Engineer: The target is a DUF1617 domain-containing protein from Actinomycetota.

Target sequence: MKILLPNDQLAAVTELLAGMSLKPAASRARTKLLHLVREASTRFGVDEYELISQYATLDDAGKPIIDTDGTFNLATPEKAQEFLAARSELFESVVEVSGPTYGRHLTDIKTLLDGYDGELSGEAAEAFDVLYDAVADALAKETDDE

Starting minibinder sequence: KKAFKLLHYPEPGDPNGEATFRRAARRIVDENPVILGTDWGFLPDDDGRVVFDLVVVVETEADVRAVLASAS

In silico complex, binder last:
């Protein structure tokens, strides 16, 4: 299975999926996808920490020096706007949410989303639309590749 | 220059969490002319919940304390 999601939607998609009350078969499909989204979320957190490490002053072990109030010095102060732009670019980046599952998994997720009758608002509504479109696009790509 | 994060943990299921955070972030920027730049976004916490963050860049340690006091 492979779908494409923005980094800044991974948390909202995680909350959406985790909060769905589903019958057992749909619940298994949702839970297997949720594991893949969580793996992508872990990678996003690592990527953000690595970005901070590229701009922050480092300790002797090569780790960013972050004070107890969450403050860090920029090692190259003139690159402050570059750091902020790079961070924004990382957050908006579209990433693979992928891994080994079963052959009908993507189809089962599409069926689950098509039949979802929970109430959606705010961040959950946007996450649903983003996830729905990502799944639909991935299914369309599988059909074309046949 | 110094950078730091202001974190906001919305209540689960709050449909207005982002709007509340954006309003708070705008107020902080408006009230603190020492802010040289910001970037905001959403991260998962350790439990996979949404965390809103605002990264703030200022010149000095005293500026950090002024912004933190304003945000409290």
């Amino acid at each position: 299975m492979k779908i494409l999601l923005p980094n800044d939607q991974l948390a909202a998609v995680t909350e959406l999926l985790a909060g769905m009350s589903l019958k057992p078969a749909a619940s298994r499909a949702r839970t297997k996808l949720l594991h893949l989204v969580r793996e992508a979320s872990t990678r996003f957190g690592v990527d953000e920490y690595e970005l901070i490490s590229q701009y922050a002053t480092l300790d002797d072990a090569g780790k960013p020096i972050i004070d107890t109030d969450g403050t860090f010095n920029l090692a190259t102060p003139e690159k402050a706007q570059e750091f902020l732009a790079a961070r924004s670019e990382l957050f908006e980046s579209v990433v693979e949410v992928s891994g080994p599952t079963y052959g009908r998994h993507l189809t089962d997720i599409k069926t689950l989303l098509d039949g979802y009758d929970g109430e959606l608002s705010g961040e959950a509504a946007e996450a649903f639309d983003v996830l729905y479109d990502a799944v639909a696009d991935a299914l369309a790509k599988e059909t074309d590749d046949e | 220059k110094k950078a730091f994060k202001l974190l906001h943990y919305p209540e689960p299921g709050d449909p207005n969490g982002e709007a509340t955070f954006r309003r708070a972030a705008r107020r902080i920027v408006d009230e603190n002319p020492v802010i040289l730049g910001t970037d905001w976004g959403f991260l998962p916490d350790d439990d996979g919940r949404v965390v809103f963050d605002l990264v703030v860049v200022v010149e000095t340690e005293a500026d950090v304390r002024a912004v933190l006091a304003s945000a409290s």

Analyst: All structures and binding outcomes here are computational predictions, and none has been measured.

Engineer: What is your verdict on the binder substitutions Gly17→Lys and Arg49→Tyr: a help, a hindrance, or neither?

Analyst: Neither, by prediction, so the starting design stays. In the first helix, Lys17 forms a salt bridge with target Glu15 and a backbone hydrogen bond to target Glu123. Position 49, on the third strand, remains peripheral. Binder Lys2 and Val50 lose some packing, which may offset the new bonds.

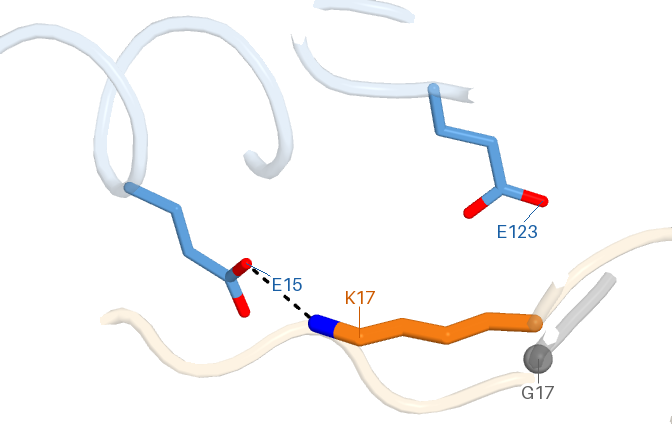
Gly17→Lys beside target Glu15 and Glu123, with the old residue gray, the new one orange and target residues blue. The close-ups each come from a single predicted structure, whose polar contacts are dashed; the text goes by what most predictions agree on, which may be fewer bonds.

Engineer: Assume Glu18→Arg and Pro44→Leu are introduced. Is binding predicted to drop?

Analyst: No, it's predicted to rise, and both are carried forward. In the first helix, Glu18 sits near the like charges of target Glu123 and Glu126, whereas Arg18 forms a salt bridge with Glu123. On the second strand, Leu44 keeps proline's contacts with target Ala11 and Ser41 and trades target Phe44 for Thr14. Either the charge match or the repacking could be responsible.

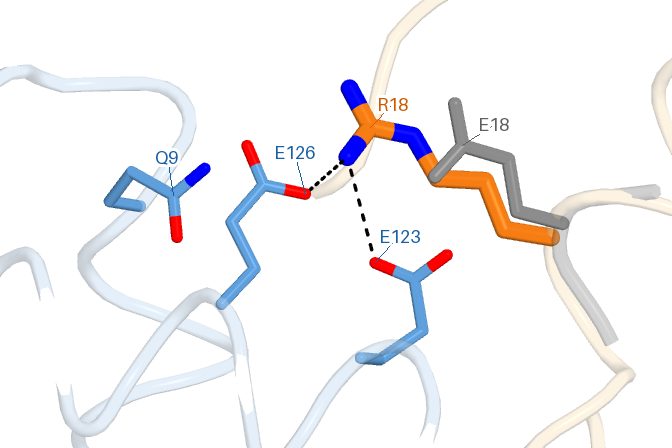
Glu18→Arg with target Gln9, Glu123 and Glu126.

Engineer: Is the candidate with Lys2→Arg and Leu36→Phe a stronger binder than the best design so far?

Analyst: No, it's predicted to be far weaker, and is set aside. Before the change, Lys2 on the first strand touches target Thr71 and hydrogen-bonds to target Asn73, while the backbone of Leu36 on the second bonds to target Gln81. The candidate can't be placed reliably on the target, so the cause is unclear.

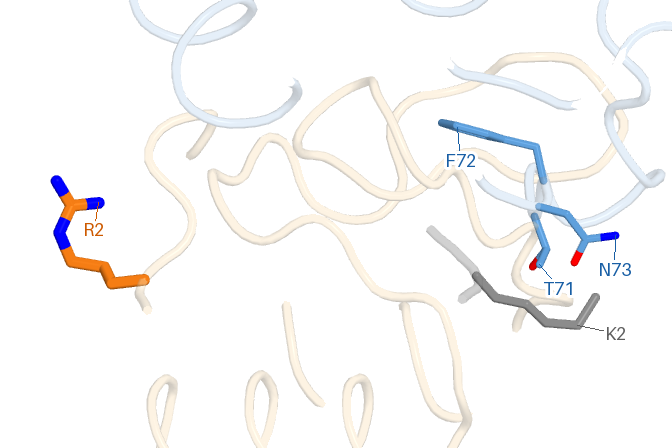
Lys2→Arg overlaid on the earlier design's pose, with target Thr71, Phe72 and Asn73.

Engineer: Do Lys1→Trp and Val57→Lys help, hinder, or do neither?

Analyst: They greatly hinder predicted binding, and neither is kept. Binder Lys1 pairs backbones with target Leu74 and touches Pro77, and Val57 on the third strand rests against target Leu74 and Leu84. The new arrangement is uncertain. A charge among those leucines could be costly, as could tryptophan's bulk.

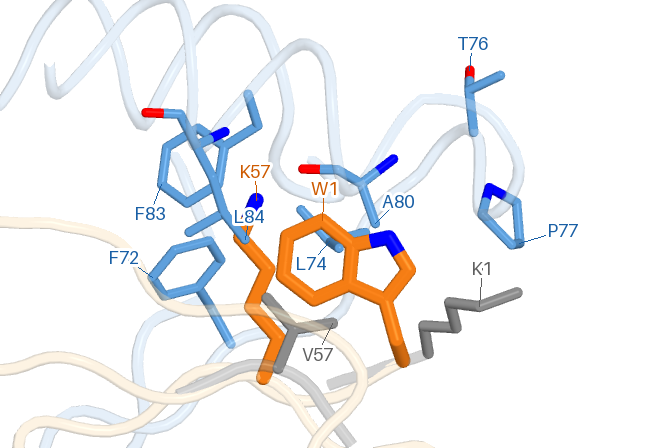
Lys1→Trp and Val57→Lys overlaid on the earlier design's pose, near target Leu74, Pro77 and Leu84.

Engineer: Suppose Lys2→Met and Gly37→Ile go in. Is binding expected to fall?

Analyst: Yes, it's expected to fall sharply, so both are dropped. Methionine can't make Lys2's side-chain hydrogen bond to target Asn73. Gly37, on the second strand, just grazes target Gln81 and Leu84, and a branched isoleucine might not fit there. Without a trustworthy model of the complex, that remains a guess.

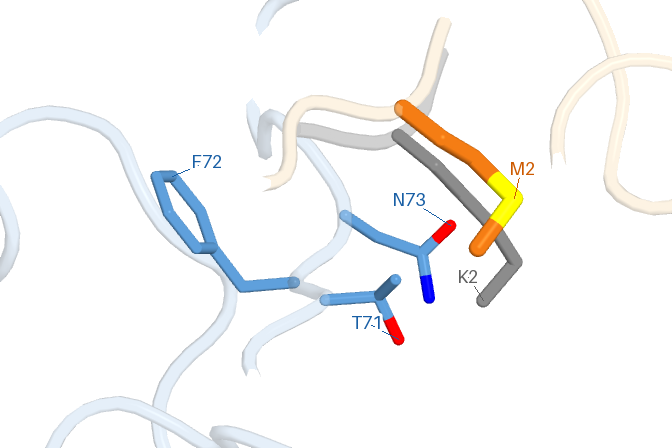
Lys2→Met beside target Thr71, Phe72 and Asn73.

Engineer: Does Lys1→Met alone give a stronger binder than the best design so far?

Analyst: Yes, far stronger in the predictions, and it's carried forward. Met1 keeps the backbone pairing with target Leu74 and the contact with Pro77, and adds packing against target Leu74 and Thr76. Binder Ala3 also reaches Leu74, while Val57 loses it. A flexible, uncharged side chain probably suits this largely nonpolar patch better than lysine does.

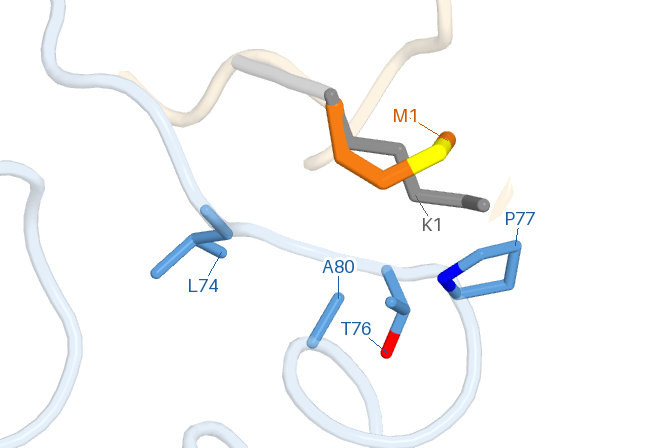
Lys1→Met among target Leu74, Thr76, Pro77 and Ala80.

Engineer: How do you judge Arg18→Glu with Val50→Phe: help, hindrance, or neither?

Analyst: Neither, really, in predicted binding, so Arg18 and Val50 stay. Glu18 gives up salt bridges with target Glu123 and Glu126 but makes a backbone hydrogen bond to Glu123. On the third strand, Phe50 adds target Ala12 to valine's contacts with Ala11 and Glu15. The effects may cancel, or the charge at position 18 may matter little.

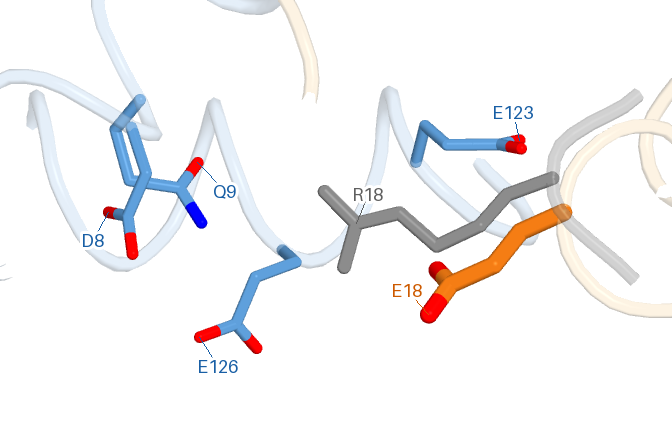
Arg18→Glu with target Asp8, Gln9, Glu123 and Glu126.

Engineer: Assume Phe42→Asn and Leu43→Gln are introduced. Does predicted binding drop?

Analyst: No, it's predicted to rise, and both second-strand substitutions are kept. Gln43 lies against target Phe44 and Phe91, as leucine does, and adds a hydrogen bond to target Glu48. Asn42 gives up phenylalanine's packing against target Ala12 and only skims the surface. Glutamine seems suited to a spot where aromatic rings adjoin an acid, though its effect isn't isolated.

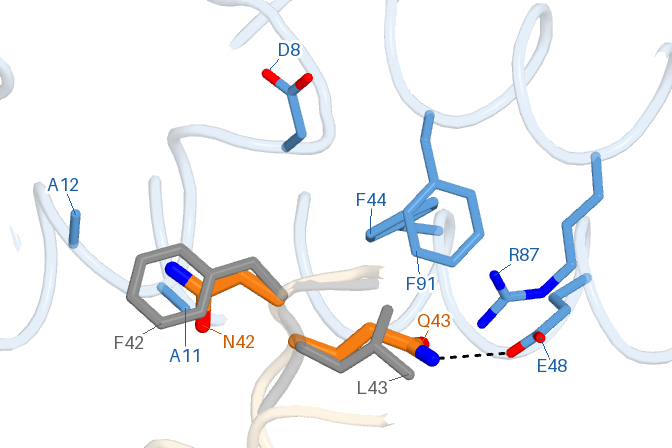
Leu43→Gln and Phe42→Asn near target Ala12, Phe44, Glu48 and Phe91.

Engineer: Is the Glu61→Pro candidate stronger than the best design so far?

Analyst: No, it's computed to be equivalent, and Glu61 stays. In the second helix, Glu61 lies near target Asp67 and Asp69, while proline makes no lasting contact. Removing the like charge brings no evident gain, which suggests any repulsion there is minor.

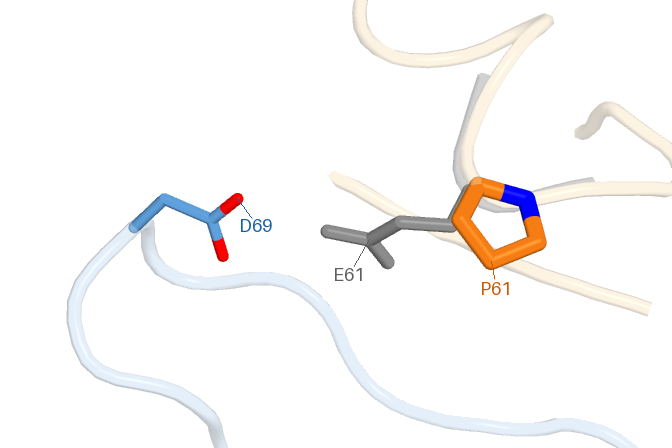
Glu61→Pro with target Asp69.

Engineer: What is your verdict on Phe4→Leu together with Lys5→Ser?

Analyst: A hindrance to predicted binding, so neither is adopted. Both are on the first strand. Leu4 still touches target Thr71, but Ser5 loses lysine's salt bridge with target Glu48, and binder Asp39 loses a backbone hydrogen bond to target Arg87. The missing bridge is a plausible cause, though the smaller residue at position 4 may contribute.

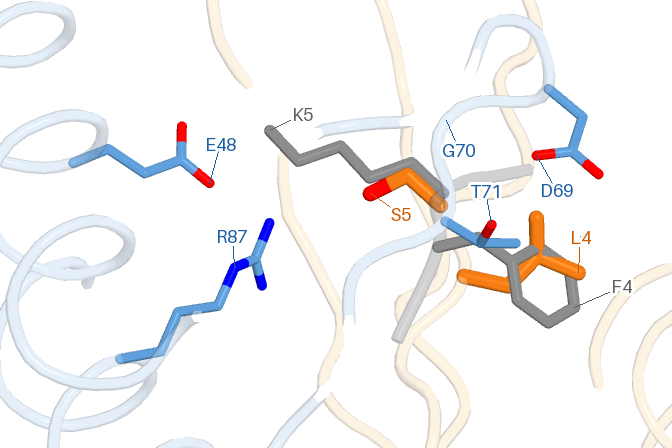
Phe4→Leu and Lys5→Ser with target Glu48, Asp69, Gly70, Thr71 and Arg87.

Engineer: With Phe4→Arg and Leu44→Ile, is binding predicted to drop?

Analyst: Yes, predicted to drop steeply, and both are discarded. Arg4 keeps the contact with target Thr71 and adds a salt bridge and hydrogen bond to target Asp69. Ile44 meets target Ala11, Thr14 and Ser41, just as leucine does. Those contacts don't explain the loss, but binder Met1, Lys2 and Ala3 each shed some packing, so the first strand may sit less well.

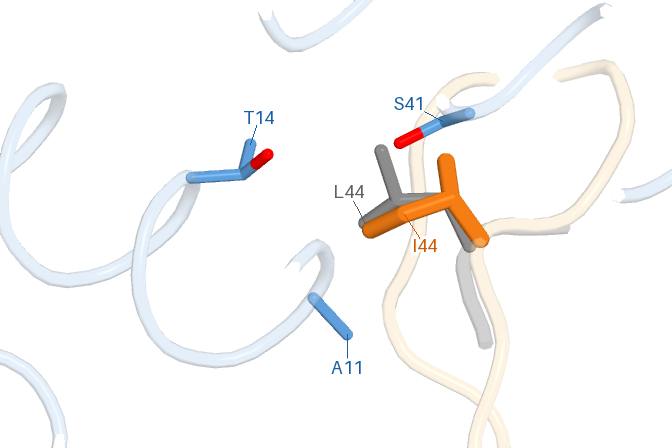
Leu44→Ile beside target Ala11, Thr14 and Ser41.

Engineer: Is the candidate with Trp40→Glu and Val55→Met stronger than the best design so far?

Analyst: Yes, it's modelled as stronger, and both are carried forward. On the third strand, Val55 touches target Leu84 and Arg87, and the longer Met55 also reaches target Phe72 and Phe83. Binder Met1 picks up target Ala80. Position 40, on the second strand, hardly meets the target either way. Fuller hydrophobic packing is the likelier explanation, but the two substitutions can't be separated.

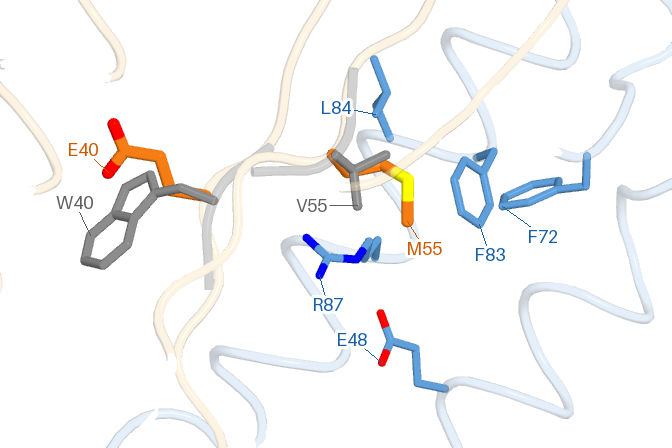
Val55→Met and Trp40→Glu with target Phe72, Phe83, Leu84 and Arg87.

Engineer: Are Lys5→Arg and Glu40→Asn a help, a hindrance, or neither?

Analyst: A predicted hindrance, so Lys5 and Glu40 remain. Like lysine, Arg5 bridges to target Glu48 and lies near the positive charge of target Arg87. Asn40 stays marginal. Binder Met1 loses target Thr76 and Ala80, and Lys2 loses packing against target Asn73, so the bulkier arginine may nudge the first strand. Losing the charge at position 40 could also matter.

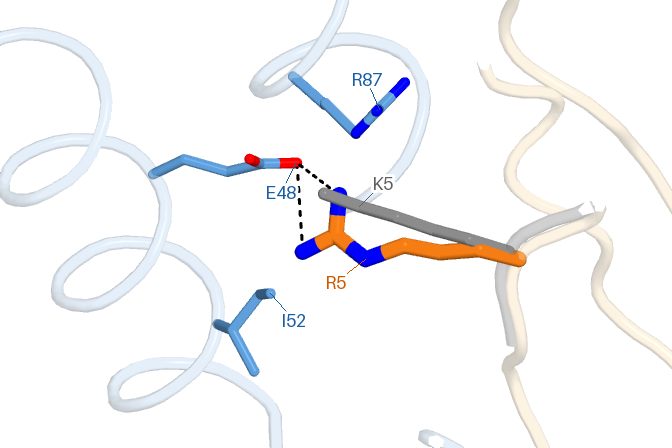
Lys5→Arg with target Glu48, Ile52 and Arg87.

Engineer: Suppose Arg18→His and Val64→Asn are introduced. Is binding expected to drop?

Analyst: No, it's expected to stay level, and neither is taken up. His18 replaces the salt bridge to target Glu123 with a hydrogen bond and still rests against it. Position 64, in the second helix, only brushes the target before and after. This again suggests position 18 needn't be positive.

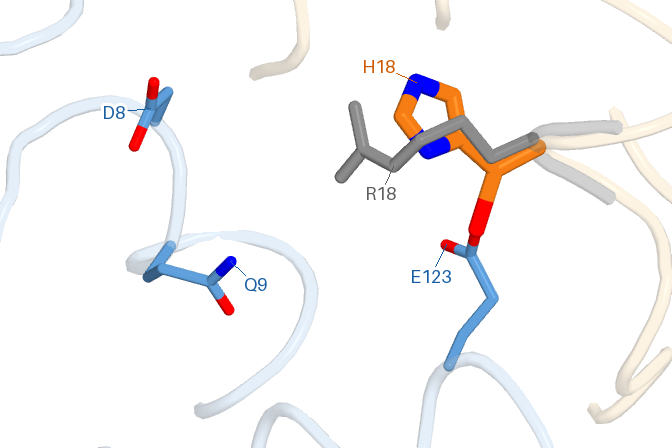
Arg18→His near target Asp8, Gln9 and Glu123.

Engineer: Does Lys2→Leu make a stronger binder than the best design so far?

Analyst: No, an equivalent one by prediction, so Lys2 stays. Leucine keeps the packing against target Thr71 and Asn73 without the hydrogen bond to Asn73, so that bond looks dispensable. This casts suspicion on Phe36 and Ile37 in the earlier pairs, although arginine and methionine at position 2 aren't assessed alone.

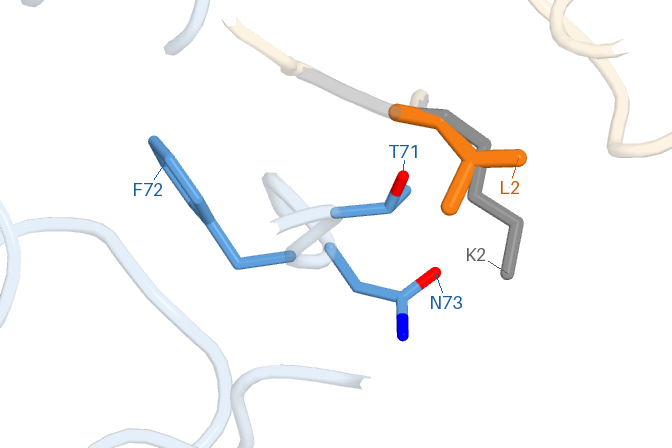
Lys2→Leu beside target Thr71, Phe72 and Asn73.

Engineer: Could you give me your verdict on Ala3→Ser with Gly37→Ser?

Analyst: Neither help nor hindrance in the predictions, so they aren't kept. Ser3 preserves alanine's backbone pairing with target Phe72 and its packing against Phe72 and Leu74. Ser37 gains a hydrogen bond to target Gln81 as binder Leu36 loses its own, possibly an even trade.

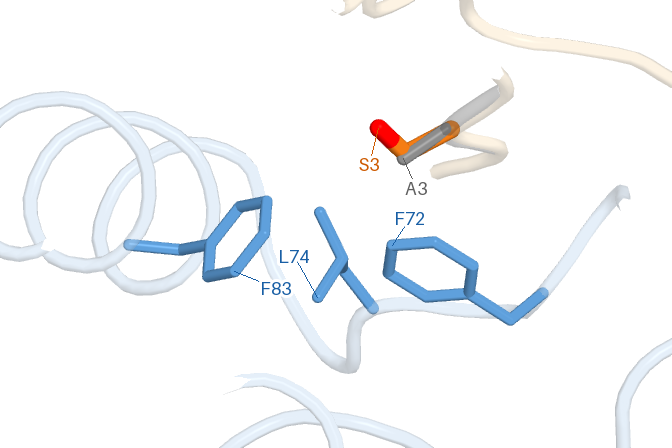
Ala3→Ser with target Phe72, Leu74 and Phe83.

Engineer: Which design ranks best overall?

Analyst: The one carrying Lys1→Met, Glu18→Arg, Trp40→Glu, Phe42→Asn, Leu43→Gln, Pro44→Leu and Val55→Met. It's predicted to bind far better than the start, with a confidently modelled interface.

Its sequence: MKAFKLLHYPEPGDPNGRATFRRAARRIVDENPVILGTDEGNQLDDDGRVVFDLMVVVETEADVRAVLASAS

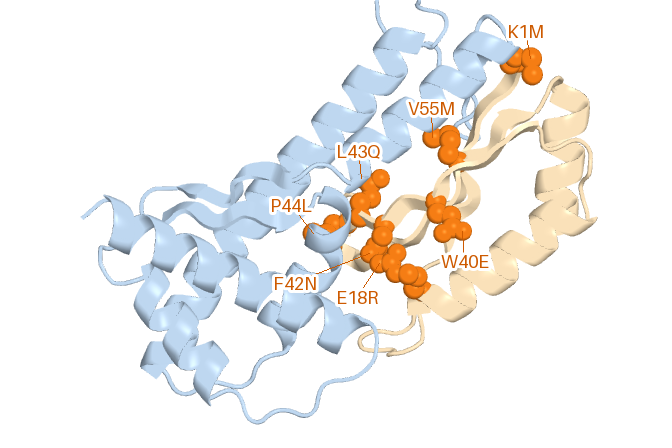
The whole final complex, with the target pale blue, the binder pale orange and side chains that differ from the start as orange spheres.

Engineer: What does this target want from a binder?

Analyst: The predictions favor a first strand whose residues 1 and 3 pair backbones with target Leu74 and Phe72, backed by flexible hydrophobic side chains. Binder Met1 has the clearest support, because its gain comes from a lone substitution. Met55, reaching target Phe72 and Phe83, fits the same theme, as does Val57 against target Leu84.

They also favor binder Lys5 and Gln43 facing target Glu48, and Leu44 against target Ala11, Thr14 and Ser41, though that evidence comes from paired substitutions. Binder Asp39 and Asp53 form salt bridges with target Arg87 but are never varied. There is latitude for leucine at binder position 2, serine at 3 and 37, and different polar residues at 18.

What to avoid is less certain, since every predicted loss involves a pair. The suspects are replacing binder Phe4 or Lys5, a charge at 57, isoleucine at 37 or 44, and large aromatics at 1 or 36. Overall, the predictions favor keeping the first strand closely packed over adding salt bridges around it.